# Replacements in a nanobody against a Brevibacillus UPF0102 protein

The target is UPF0102 protein BRLA_c033240 from Brevibacillus.

Target sequence, possibly a single domain: MTDRRRLIGQIGESRACDYLESLGYSIIGRNVRLSQGEIDIIAMEQRTVVFVEVRSRIGKKGVTPRYGSPVESITPRKQQKLRQLALAYLQNHTQSYDSFRIDAIAVWIPPDLSLSGEGLEHYKCI

Starting nanobody, numbered sequentially along the chain: QVQLVESGGGVVQAGGSLRLSCAASGSDFRIYGMAWYRQAPGNVRRLVAAIYVRFGITNYEDSVRGRFTISRDNAENTVSLQMNSLKPEDTAIYYCNVRARRPGAGTADDSWGQGTQVTVSS

In silico complex, binder last:
């Protein structure tokens, strides 16, 4: 992974965490490694555990048609993998919860990697 | 509102150094990121360096990488830009930029300083 690609991913995860907290979520884990894979963000919305997949792209929301929606790259196979990871996490943690959910967050980042307004889309229950 | 106080600009010989500072103050806000931009005459304002608070992520414009260092003092909400090996091409108005959110606000807002002149003479 190139240094620039890694930086873009880190910026995207940072913005996703900030966005979720602005809605009242609590961030309880980030880049959580399990034997079968990694979970980008784990958050709590009240009594719901939310597992979040973050997809970052260089571009502007609504103006970058050549790359398509970042969430379109989340195939049924990937969705099943994310569900398996979520269940594995929950089996090994004592966090009190009523339900869980899997979300995706797409983050558009300017080419100069500047601080910018909200270039972000949140897709609940993928 | 977030209030920004910039300092450290001035005139310096090529090869010299300057340190810019920007302190963010005001009531009840959380800072997401801090950055320095610059604008040379006849040009658009461009990013020089940014720091994202949550993970300490820094980013630099290619022309300043290795010469400029952005840093943040967590205790004082102050961002600094150490500028070494200055060149005449670095001459510009430098602007502090802070991205912050008030409690209960759904989105972050950008605040800008008034700018400080940096002039690098040959």
């Amino acid at each position: 992974m190139t240094d620039r690609r890694r930086l873009i991913g880190q910026i995207g995860e940072s913005r996703a965490c900030d966005y979720l907290e602005s809605l009242g979520y609590s961030i309880i884990g980030r880049n959580v490694r399990l034997s079968q894979g990694e979970i980008d963000i784990i958050a709590m919305e009240q009594r719901t555990v939310v597992f979040v997949e973050v997809r970052s792209r260089i571009g502007k929301k609504g103006v970058t048609p050549r790359y398509g929606s970042p969430v379109e790259s989340i195939t049924p196979r990937k969705q099943q993998k994310l569900r398996q990871l979520a269940l594995a996490y929950l089996q090994n943690h004592t966090q009190s919860y009523d339900s869980f959910r899997i979300d995706a967050i797409a983050v558009w980042i300017p080419p100069d990697l500047s601080l910018s307004g909200e270039g972000l889309e949140h897709y609940k229950c993928i | 509102q977030v209030q920004l106080v910039e300092s450290g600009g001035g005139v310096v010989q090529a090869g010299g150094s300057l340190r810019l500072s920007c302190a963010a103050s005001g009531s009840d806000f959380r800072i997401y990121g801090m950055a320095w931009y610059r604008q040379a005459p006849g040009n658009v304002r461009r990013l020089v360096a940014a720091i994202y608070v949550r993970f300490g992520i820094t980013n630099y414009e290619d022309s300043v990488r290795g010469r400029f260092t952005i840093s943040r003092d967590n205790a004082e909400n102050t961002v600094s830009l150490q500028m070494n090996s200055l060149k005449p091409e670095d001459t510009a108005i430098y602007y502090c930029n802070v991205r912050a959110r008030r409690p209960g606000a759904g989105t972050a807002d950008d605040s800008w300083g008034q700018g400080t002149q940096v002039t690098v003479s040959s």

All structures and effects on binding here are computed predictions, not measurements.

## 1. Mutant Y32G, T107I

Problem: Is Y32G with T107I beneficial, detrimental or neutral?

Solution: Neutral, by prediction, so the starting design remains the current lead. Binder Tyr32 in CDR1 rests against target Asp18, which glycine only grazes. Binder position 107 in CDR3 has no lasting contact as either residue. New contacts from binder Arg101 to target Tyr19 and binder Gly104 to target Ser22 may offset the lost ring.

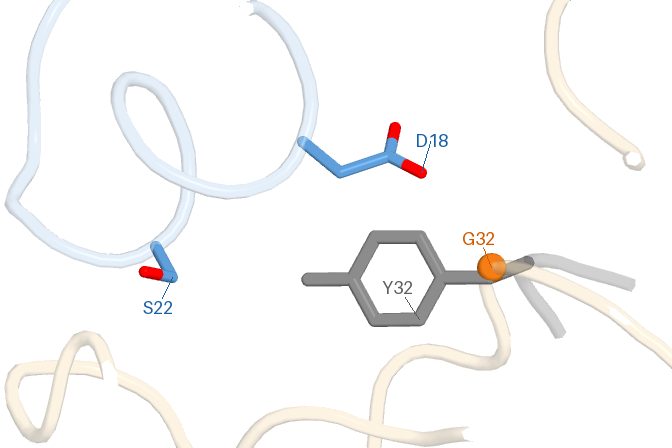
Y32G beside target Asp18 and Ser22, with the old side chain gray, the new residue orange and the target blue. These views use one predicted model apiece and draw its polar contacts as dashes; only those that persist from model to model count as bonds in the text.

## 2. Mutant Y52K

Problem: Is the Y52K mutant likely to gain or lose affinity?

Solution: It is predicted to lose a great deal. Binder Tyr52 in CDR2 lies against target Ile11 and Leu115 and hydrogen bonds to the backbone of target Ser114. With lysine, the binder cannot be placed reliably. A charge may be hard to accommodate beside these hydrophobic residues.

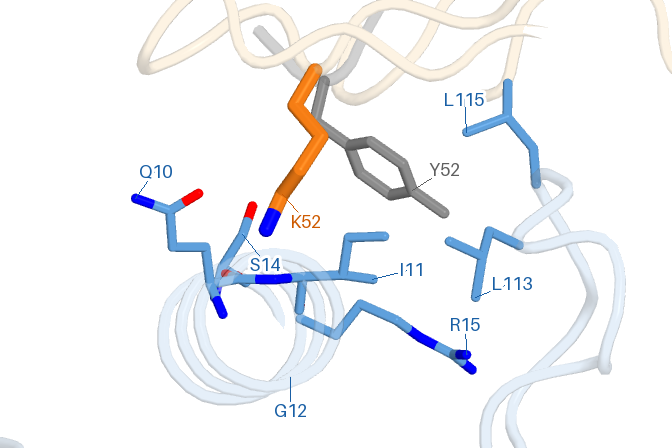
Y52K laid onto the earlier pose, near target Ile11, Arg15 and Leu115.

## 3. Mutant Y52S

Problem: Does Y52S improve recognition of the target?

Solution: No, predicted recognition worsens sharply, and no dependable binding mode emerges. Serine keeps a hydroxyl at this CDR2 position, but is probably too short to reproduce tyrosine's contacts with target Ile11, Ser114 and Leu115.

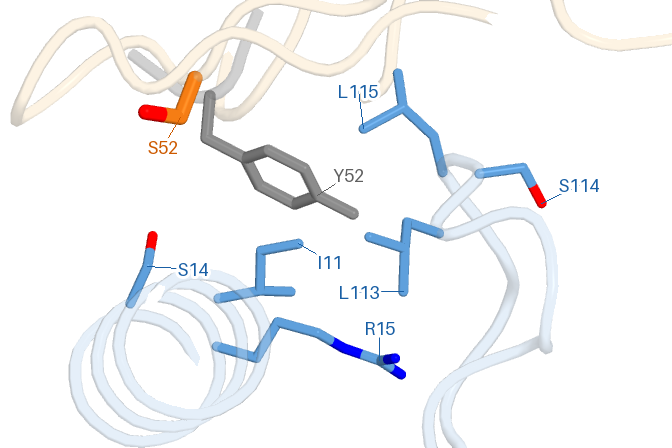
Y52S laid onto the earlier pose, near target Ile11, Ser114 and Leu115.

## 4. Mutant A35N

Problem: Relative to the current lead, would A35N raise or lower binding?

Solution: It is expected to lower it greatly. Binder Ala35 in CDR1 touches target Leu115, whereas the mutant has no trustworthy placement. A larger, polar amide may fit poorly where a methyl group meets the leucine.

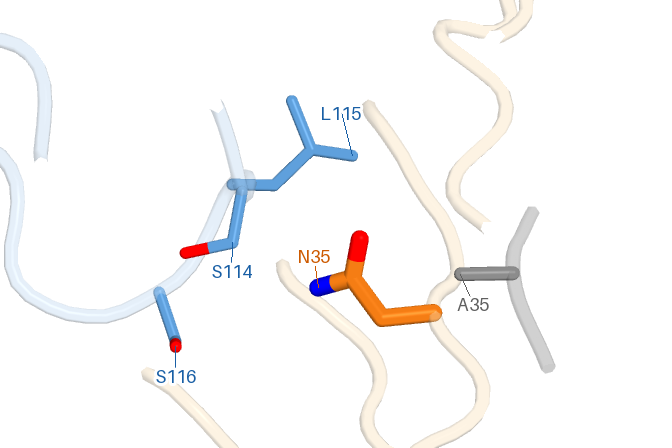
A35N beside target Ser114, Leu115 and Ser116.

## 5. Mutant A105Y

Problem: Which label fits A105Y: beneficial, detrimental or neutral?

Solution: The prediction is neutral, and the replacement is not kept. Binder Ala105 in CDR3 just brushes target Ser22, while Tyr105 makes a backbone hydrogen bond to it. The added ring finds no steady packing partner, which may be why little changes.

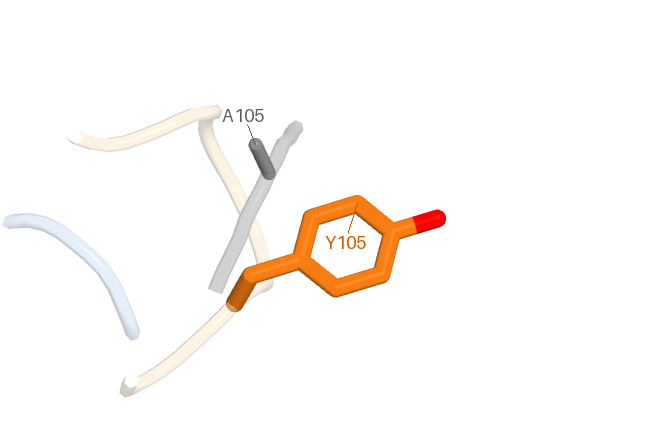
A105Y, with no target residue near enough to draw.

## 6. Mutant Y52W

Problem: Should Y52W gain or lose affinity for the target?

Solution: It is predicted to gain, and becomes the current lead. Binder Trp52 gives up tyrosine's hydrogen bond to target Ser114, but keeps target Ile11 and Leu115 and also presses against target Leu113 and Ser114. Binder Asn59 gains a hydrogen bond to the backbone of target Leu113. Broader coverage of this target loop plausibly outweighs the lost bond.

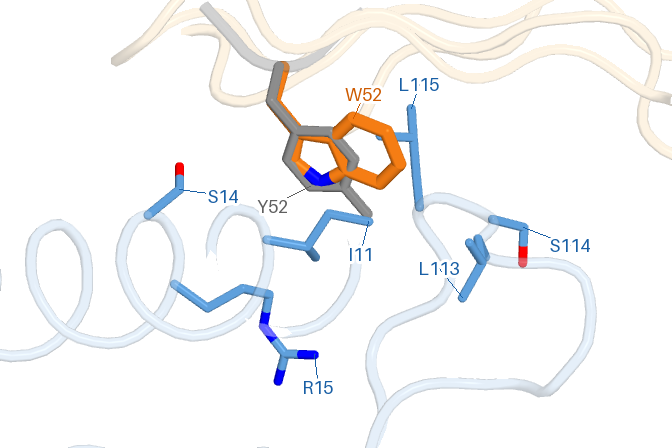
Y52W among target Ile11, Leu113, Ser114 and Leu115.

## 7. Mutant Y32I, R101F

Problem: Do Y32I and R101F together confer improved recognition?

Solution: Yes, computed recognition improves, and both join Trp52 in the current lead. Binder Ile32 keeps the contact with target Asp18 and adds target Arg15. In CDR3, binder Phe101 keeps target Ser22 and adds target Asp18. Binder Ala50 leaves target Leu115, and binder Asn59 loses its new hydrogen bond. Nonpolar side chains may cover this helix better, though neither replacement can be credited alone.

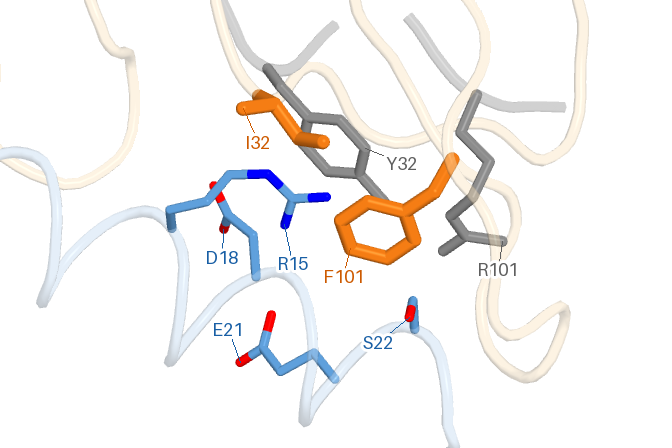
Y32I and R101F beside target Arg15, Asp18, Glu21 and Ser22.

## 8. Mutant I57F, R99D

Problem: Would I57F with R99D raise or lower binding relative to the current lead?

Solution: Predicted binding falls steeply. In CDR2, binder Phe57 retains isoleucine's contacts with target Leu7, Gln10 and Ile11 and adds target Ser14. In CDR3, binder Asp99 still touches target Leu115 and removes a positive charge near target Arg15. Both look harmless locally, but binder Ile32, Phe55 and Asn59 lose target Arg15, Glu13 and Leu113, respectively. Those losses may explain the drop, and either replacement could be responsible.

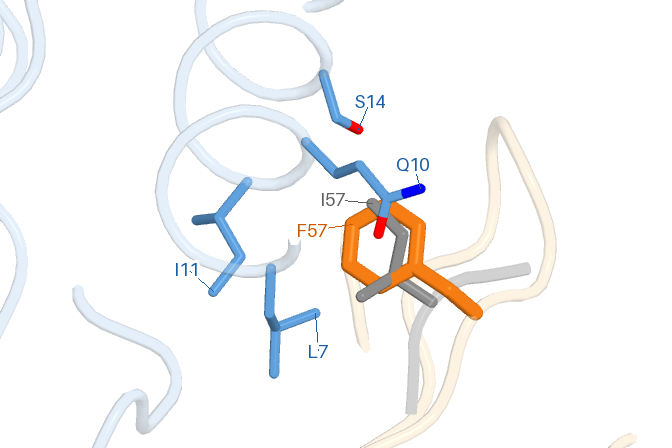
I57F beside target Leu7, Gln10, Ile11 and Ser14.

## 9. Mutant W52N

Problem: Is W52N best called beneficial, detrimental or neutral?

Solution: Beneficial, by prediction, so Asn52 joins Ile32 and Phe101 in the current lead. Asparagine gives up tryptophan's packing against target Leu113 and Ser114, keeps target Ile11 and Leu115, and hydrogen bonds to target Ser14 and the Leu115 backbone.

The binder also shifts. Its Arg30 gains a salt bridge to target Asp18 and its Ile32 reaches target Ser116, while its Ala35, Leu47 and Ile57 shed contacts. Well-placed hydrogen bonds and the new seating apparently more than repay the lost bulk.

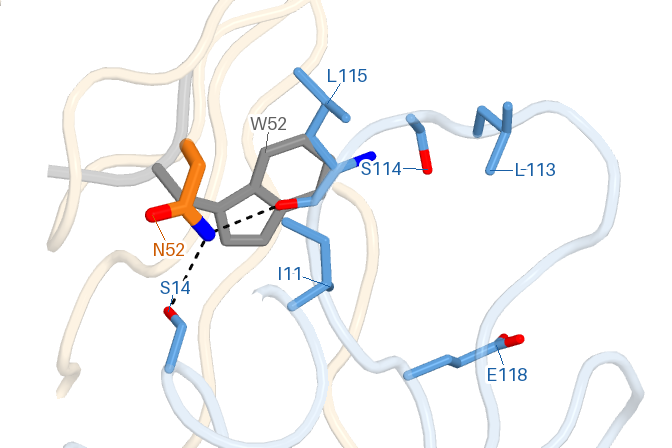
W52N among target Ile11, Ser14 and Leu115.

## 10. Mutant R30H, I32H

Problem: Is a mutant carrying R30H and I32H likely to gain or lose affinity?

Solution: A large loss is predicted. In CDR1, binder Arg30 forms salt bridges with target Asp18 and Glu21, and binder Ile32 sits against target Asp18 and Ser116. The mutant cannot be positioned with confidence. Histidine, shorter than arginine and mostly uncharged, probably cannot maintain the bridges, but the two replacements are not separated.

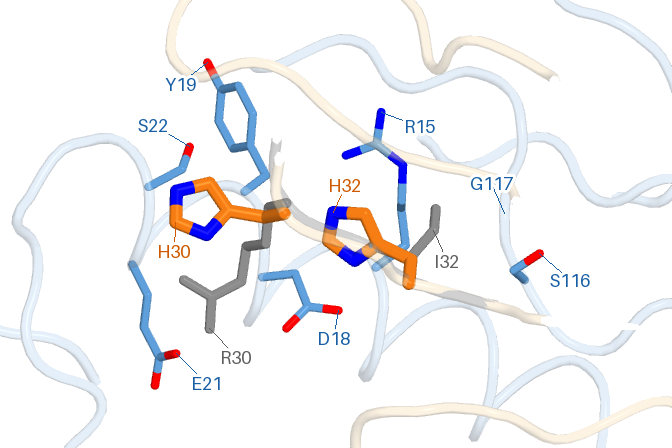
R30H and I32H laid onto the earlier pose, near target Asp18, Glu21 and Ser116.

## 11. Mutant T107W

Problem: Does T107W give better recognition of the target?

Solution: No, modelled recognition is far worse. Binder Thr107 skims target Arg15, Lys61 and Glu118, whereas tryptophan finds no stable partner. The binder moves, and its Arg30, Ile32 and Ala50 lose packing against target Asp18, Ser116 and Ser114, respectively. The bulky ring may unsettle CDR3, with effects reaching the other loops.

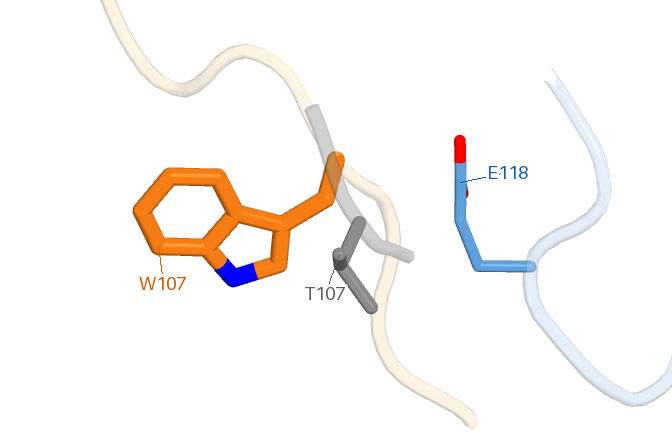
T107W near target Glu118, with the old binder laid onto the new pose.

## 12. Mutant R54P

Problem: Compared with the current lead, should R54P raise or lower binding?

Solution: It is expected to lower it severely. Binder Arg54 in CDR2 lies along target Ser14, Cys17 and Asp18 and forms salt bridges with target Asp18 and Glu21. Proline removes that reach and charge and restricts the backbone, any of which could explain why no reliable complex emerges.

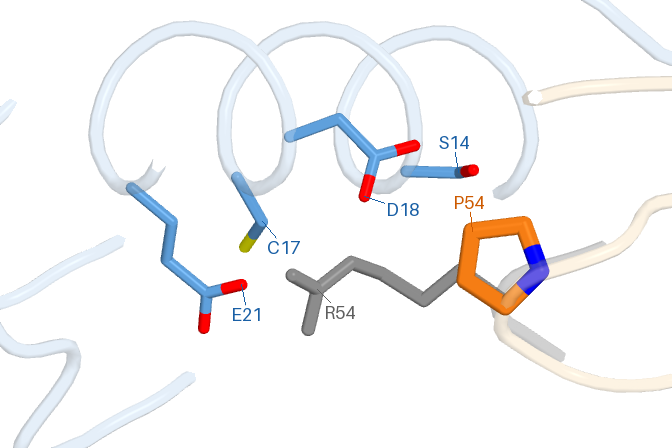
R54P laid onto the earlier pose, near target Ser14, Cys17, Asp18 and Glu21.

## 13. Mutant F101L

Problem: Does F101L count as beneficial, detrimental or neutral?

Solution: Detrimental, as computed. Binder Phe101 spans target Arg15, Asp18, Tyr19 and Ser22, of which leucine keeps only Asp18. Binder Pro103 leaves target Ser22, and binder Ala108 loses its backbone hydrogen bond with target Glu118. Despite some new contacts elsewhere, a flat ring seems to suit this helix face better than a branched chain.

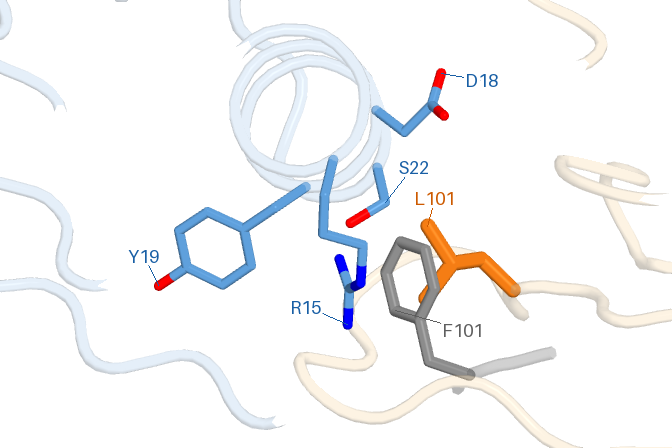
F101L against target Arg15, Asp18, Tyr19 and Ser22.

## 14. Mutant R54P, F101P

Problem: Is affinity likely to rise or fall with R54P and F101P together?

Solution: It is predicted to fall a long way, and the binder's placement becomes uncertain. The replacements remove both binder Arg54's bridges to target Asp18 and Glu21 and binder Phe101's ring on the same helix. R54P is already very damaging alone, so the share due to F101P is unknown.

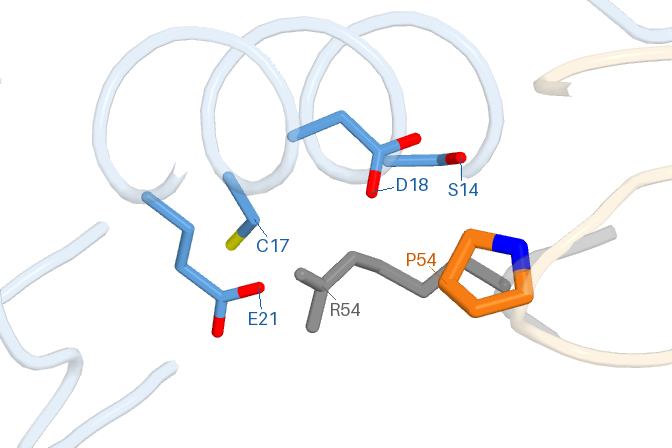
R54P from the double mutant laid onto the earlier pose, near target Asp18 and Glu21.

## 15. Mutant R99Q, F101I

Problem: Does pairing R99Q with F101I improve recognition?

Solution: No, predicted recognition worsens. Binder Arg99 hydrogen bonds to target Ser114 and Ser116, while glutamine simply rests against target Leu115 and Ser116. Binder Ile101 keeps only target Asp18 from the ring's footprint. Some packing appears elsewhere, but binder Arg30 loses its bridge to target Asp18 and binder Asn52 its bond to target Leu115. Both replacements may contribute.

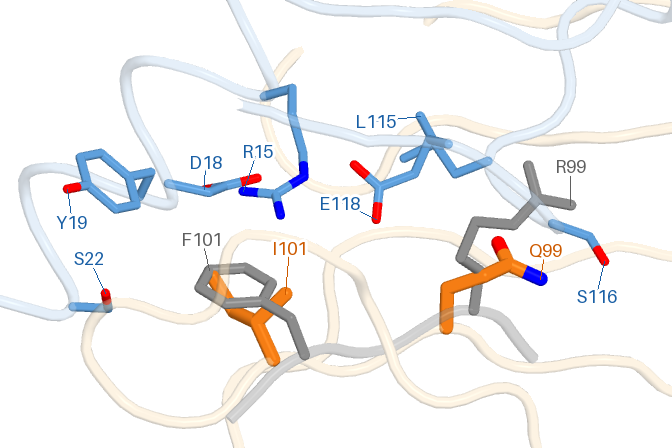
R99Q and F101I near target Asp18, Tyr19, Leu115 and Ser116.

## 16. Mutant I32V, F101L

Problem: Would I32V with F101L bind more or less strongly than the current lead?

Solution: Much less strongly, by prediction. Binder Val32 keeps target Asp18 but loses Ser116, and binder Leu101 keeps target Arg15 and Asp18 but loses Tyr19 and Ser22. The bridge from binder Arg30 to target Asp18 also goes. The drop exceeds that of F101L alone, suggesting that the shorter valine adds to the damage.

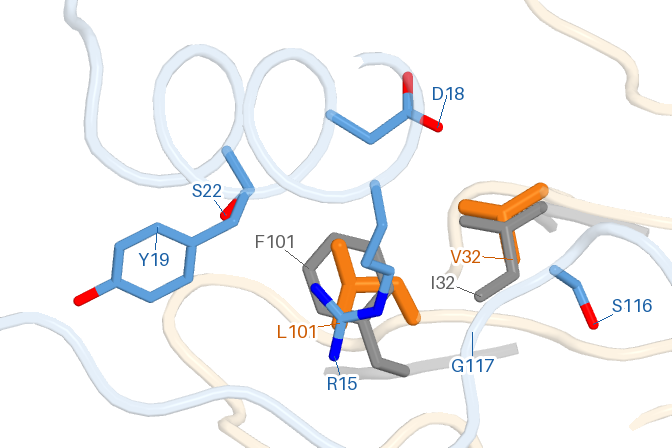
I32V and F101L near target Arg15, Asp18, Tyr19, Ser22 and Ser116.

## 17. Mutant A105L

Problem: Which describes A105L: beneficial, detrimental or neutral?

Solution: The prediction is strongly detrimental. Binder Ala105 now makes a backbone hydrogen bond to target Arg15, and with leucine no dependable arrangement is found. The contacts do not explain this, since leucine has the same backbone. Tyrosine is tolerated here in the starting design, so the loop may have less room in the current lead.

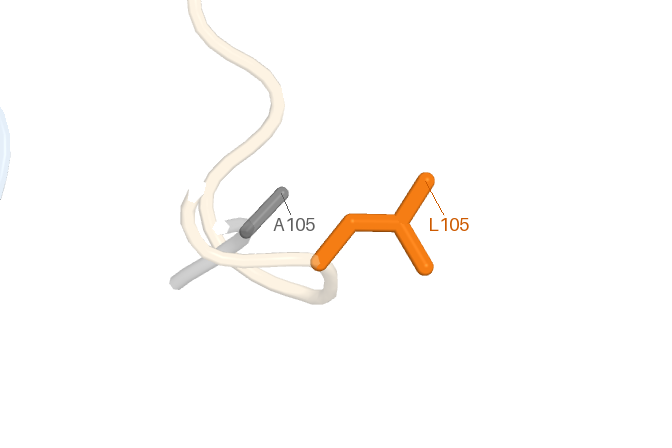
A105L laid onto the earlier pose, with no target residue near enough to draw.

## 18. Mutant I32V

Problem: Is I32V alone likely to gain or lose affinity?

Solution: It is predicted to lose affinity. Binder Ile32 touches both target Asp18 and Ser116. Valine stays against Ser116 and adds a backbone hydrogen bond to it, but leaves Asp18, and binder Ala108 loses its packing against target Glu118. In both mutants that carry it, valine seems too short to span the target's helix and loop.

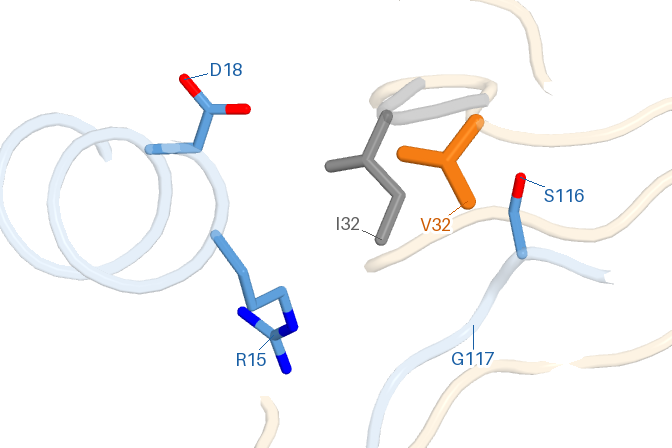
I32V near target Arg15, Asp18, Ser116 and Gly117.

## What this target wants from a binder

The best design is mutant 9, which carries Y32I, Y52N and R101F relative to the start. It is predicted to bind far better, with a confidently modelled interface.

Final sequence: QVQLVESGGGVVQAGGSLRLSCAASGSDFRIIGMAWYRQAPGNVRRLVAAINVRFGITNYEDSVRGRFTISRDNAENTVSLQMNSLKPEDTAIYYCNVRAFRPGAGTADDSWGQGTQVTVSS

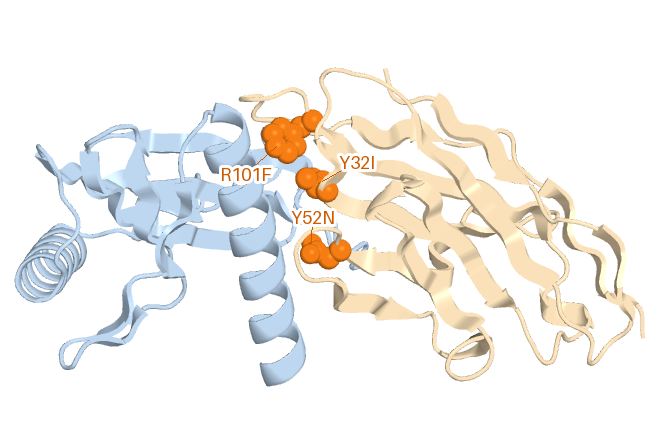
The whole final complex, with the target pale blue, the binder pale orange and the side chains that differ from the start as orange spheres.

The predictions favor a binder that holds both the target helix from Leu7 to Ser22 and the target loop around Leu115. On the helix, they favor long, positive side chains at binder positions 30 and 54, facing target Asp18 and Glu21. They also favor an aromatic ring at binder position 101, covering target Arg15, Asp18, Tyr19 and Ser22.

Binder Ile32 and Asn52 link helix and loop, the first through nonpolar reach and the second through hydrogen bonds as well as packing. Tryptophan also serves at 52, though less well. In CDR3, binder Arg99 hydrogen bonds to target Ser114 and Ser116, while the backbones of binder Gly106 and Ala108 pair with target Leu120 and Glu118.

In the starting binder, the predictions disfavor lysine or serine at 52 and asparagine at 35. In later leads, they disfavor proline at 54, valine at 32, leucine at 101 or 105, and tryptophan at 107. The combinations I57F with R99D, R30H with I32H, and R99Q with F101I are also predicted to weaken binding, though only as pairs can they be judged.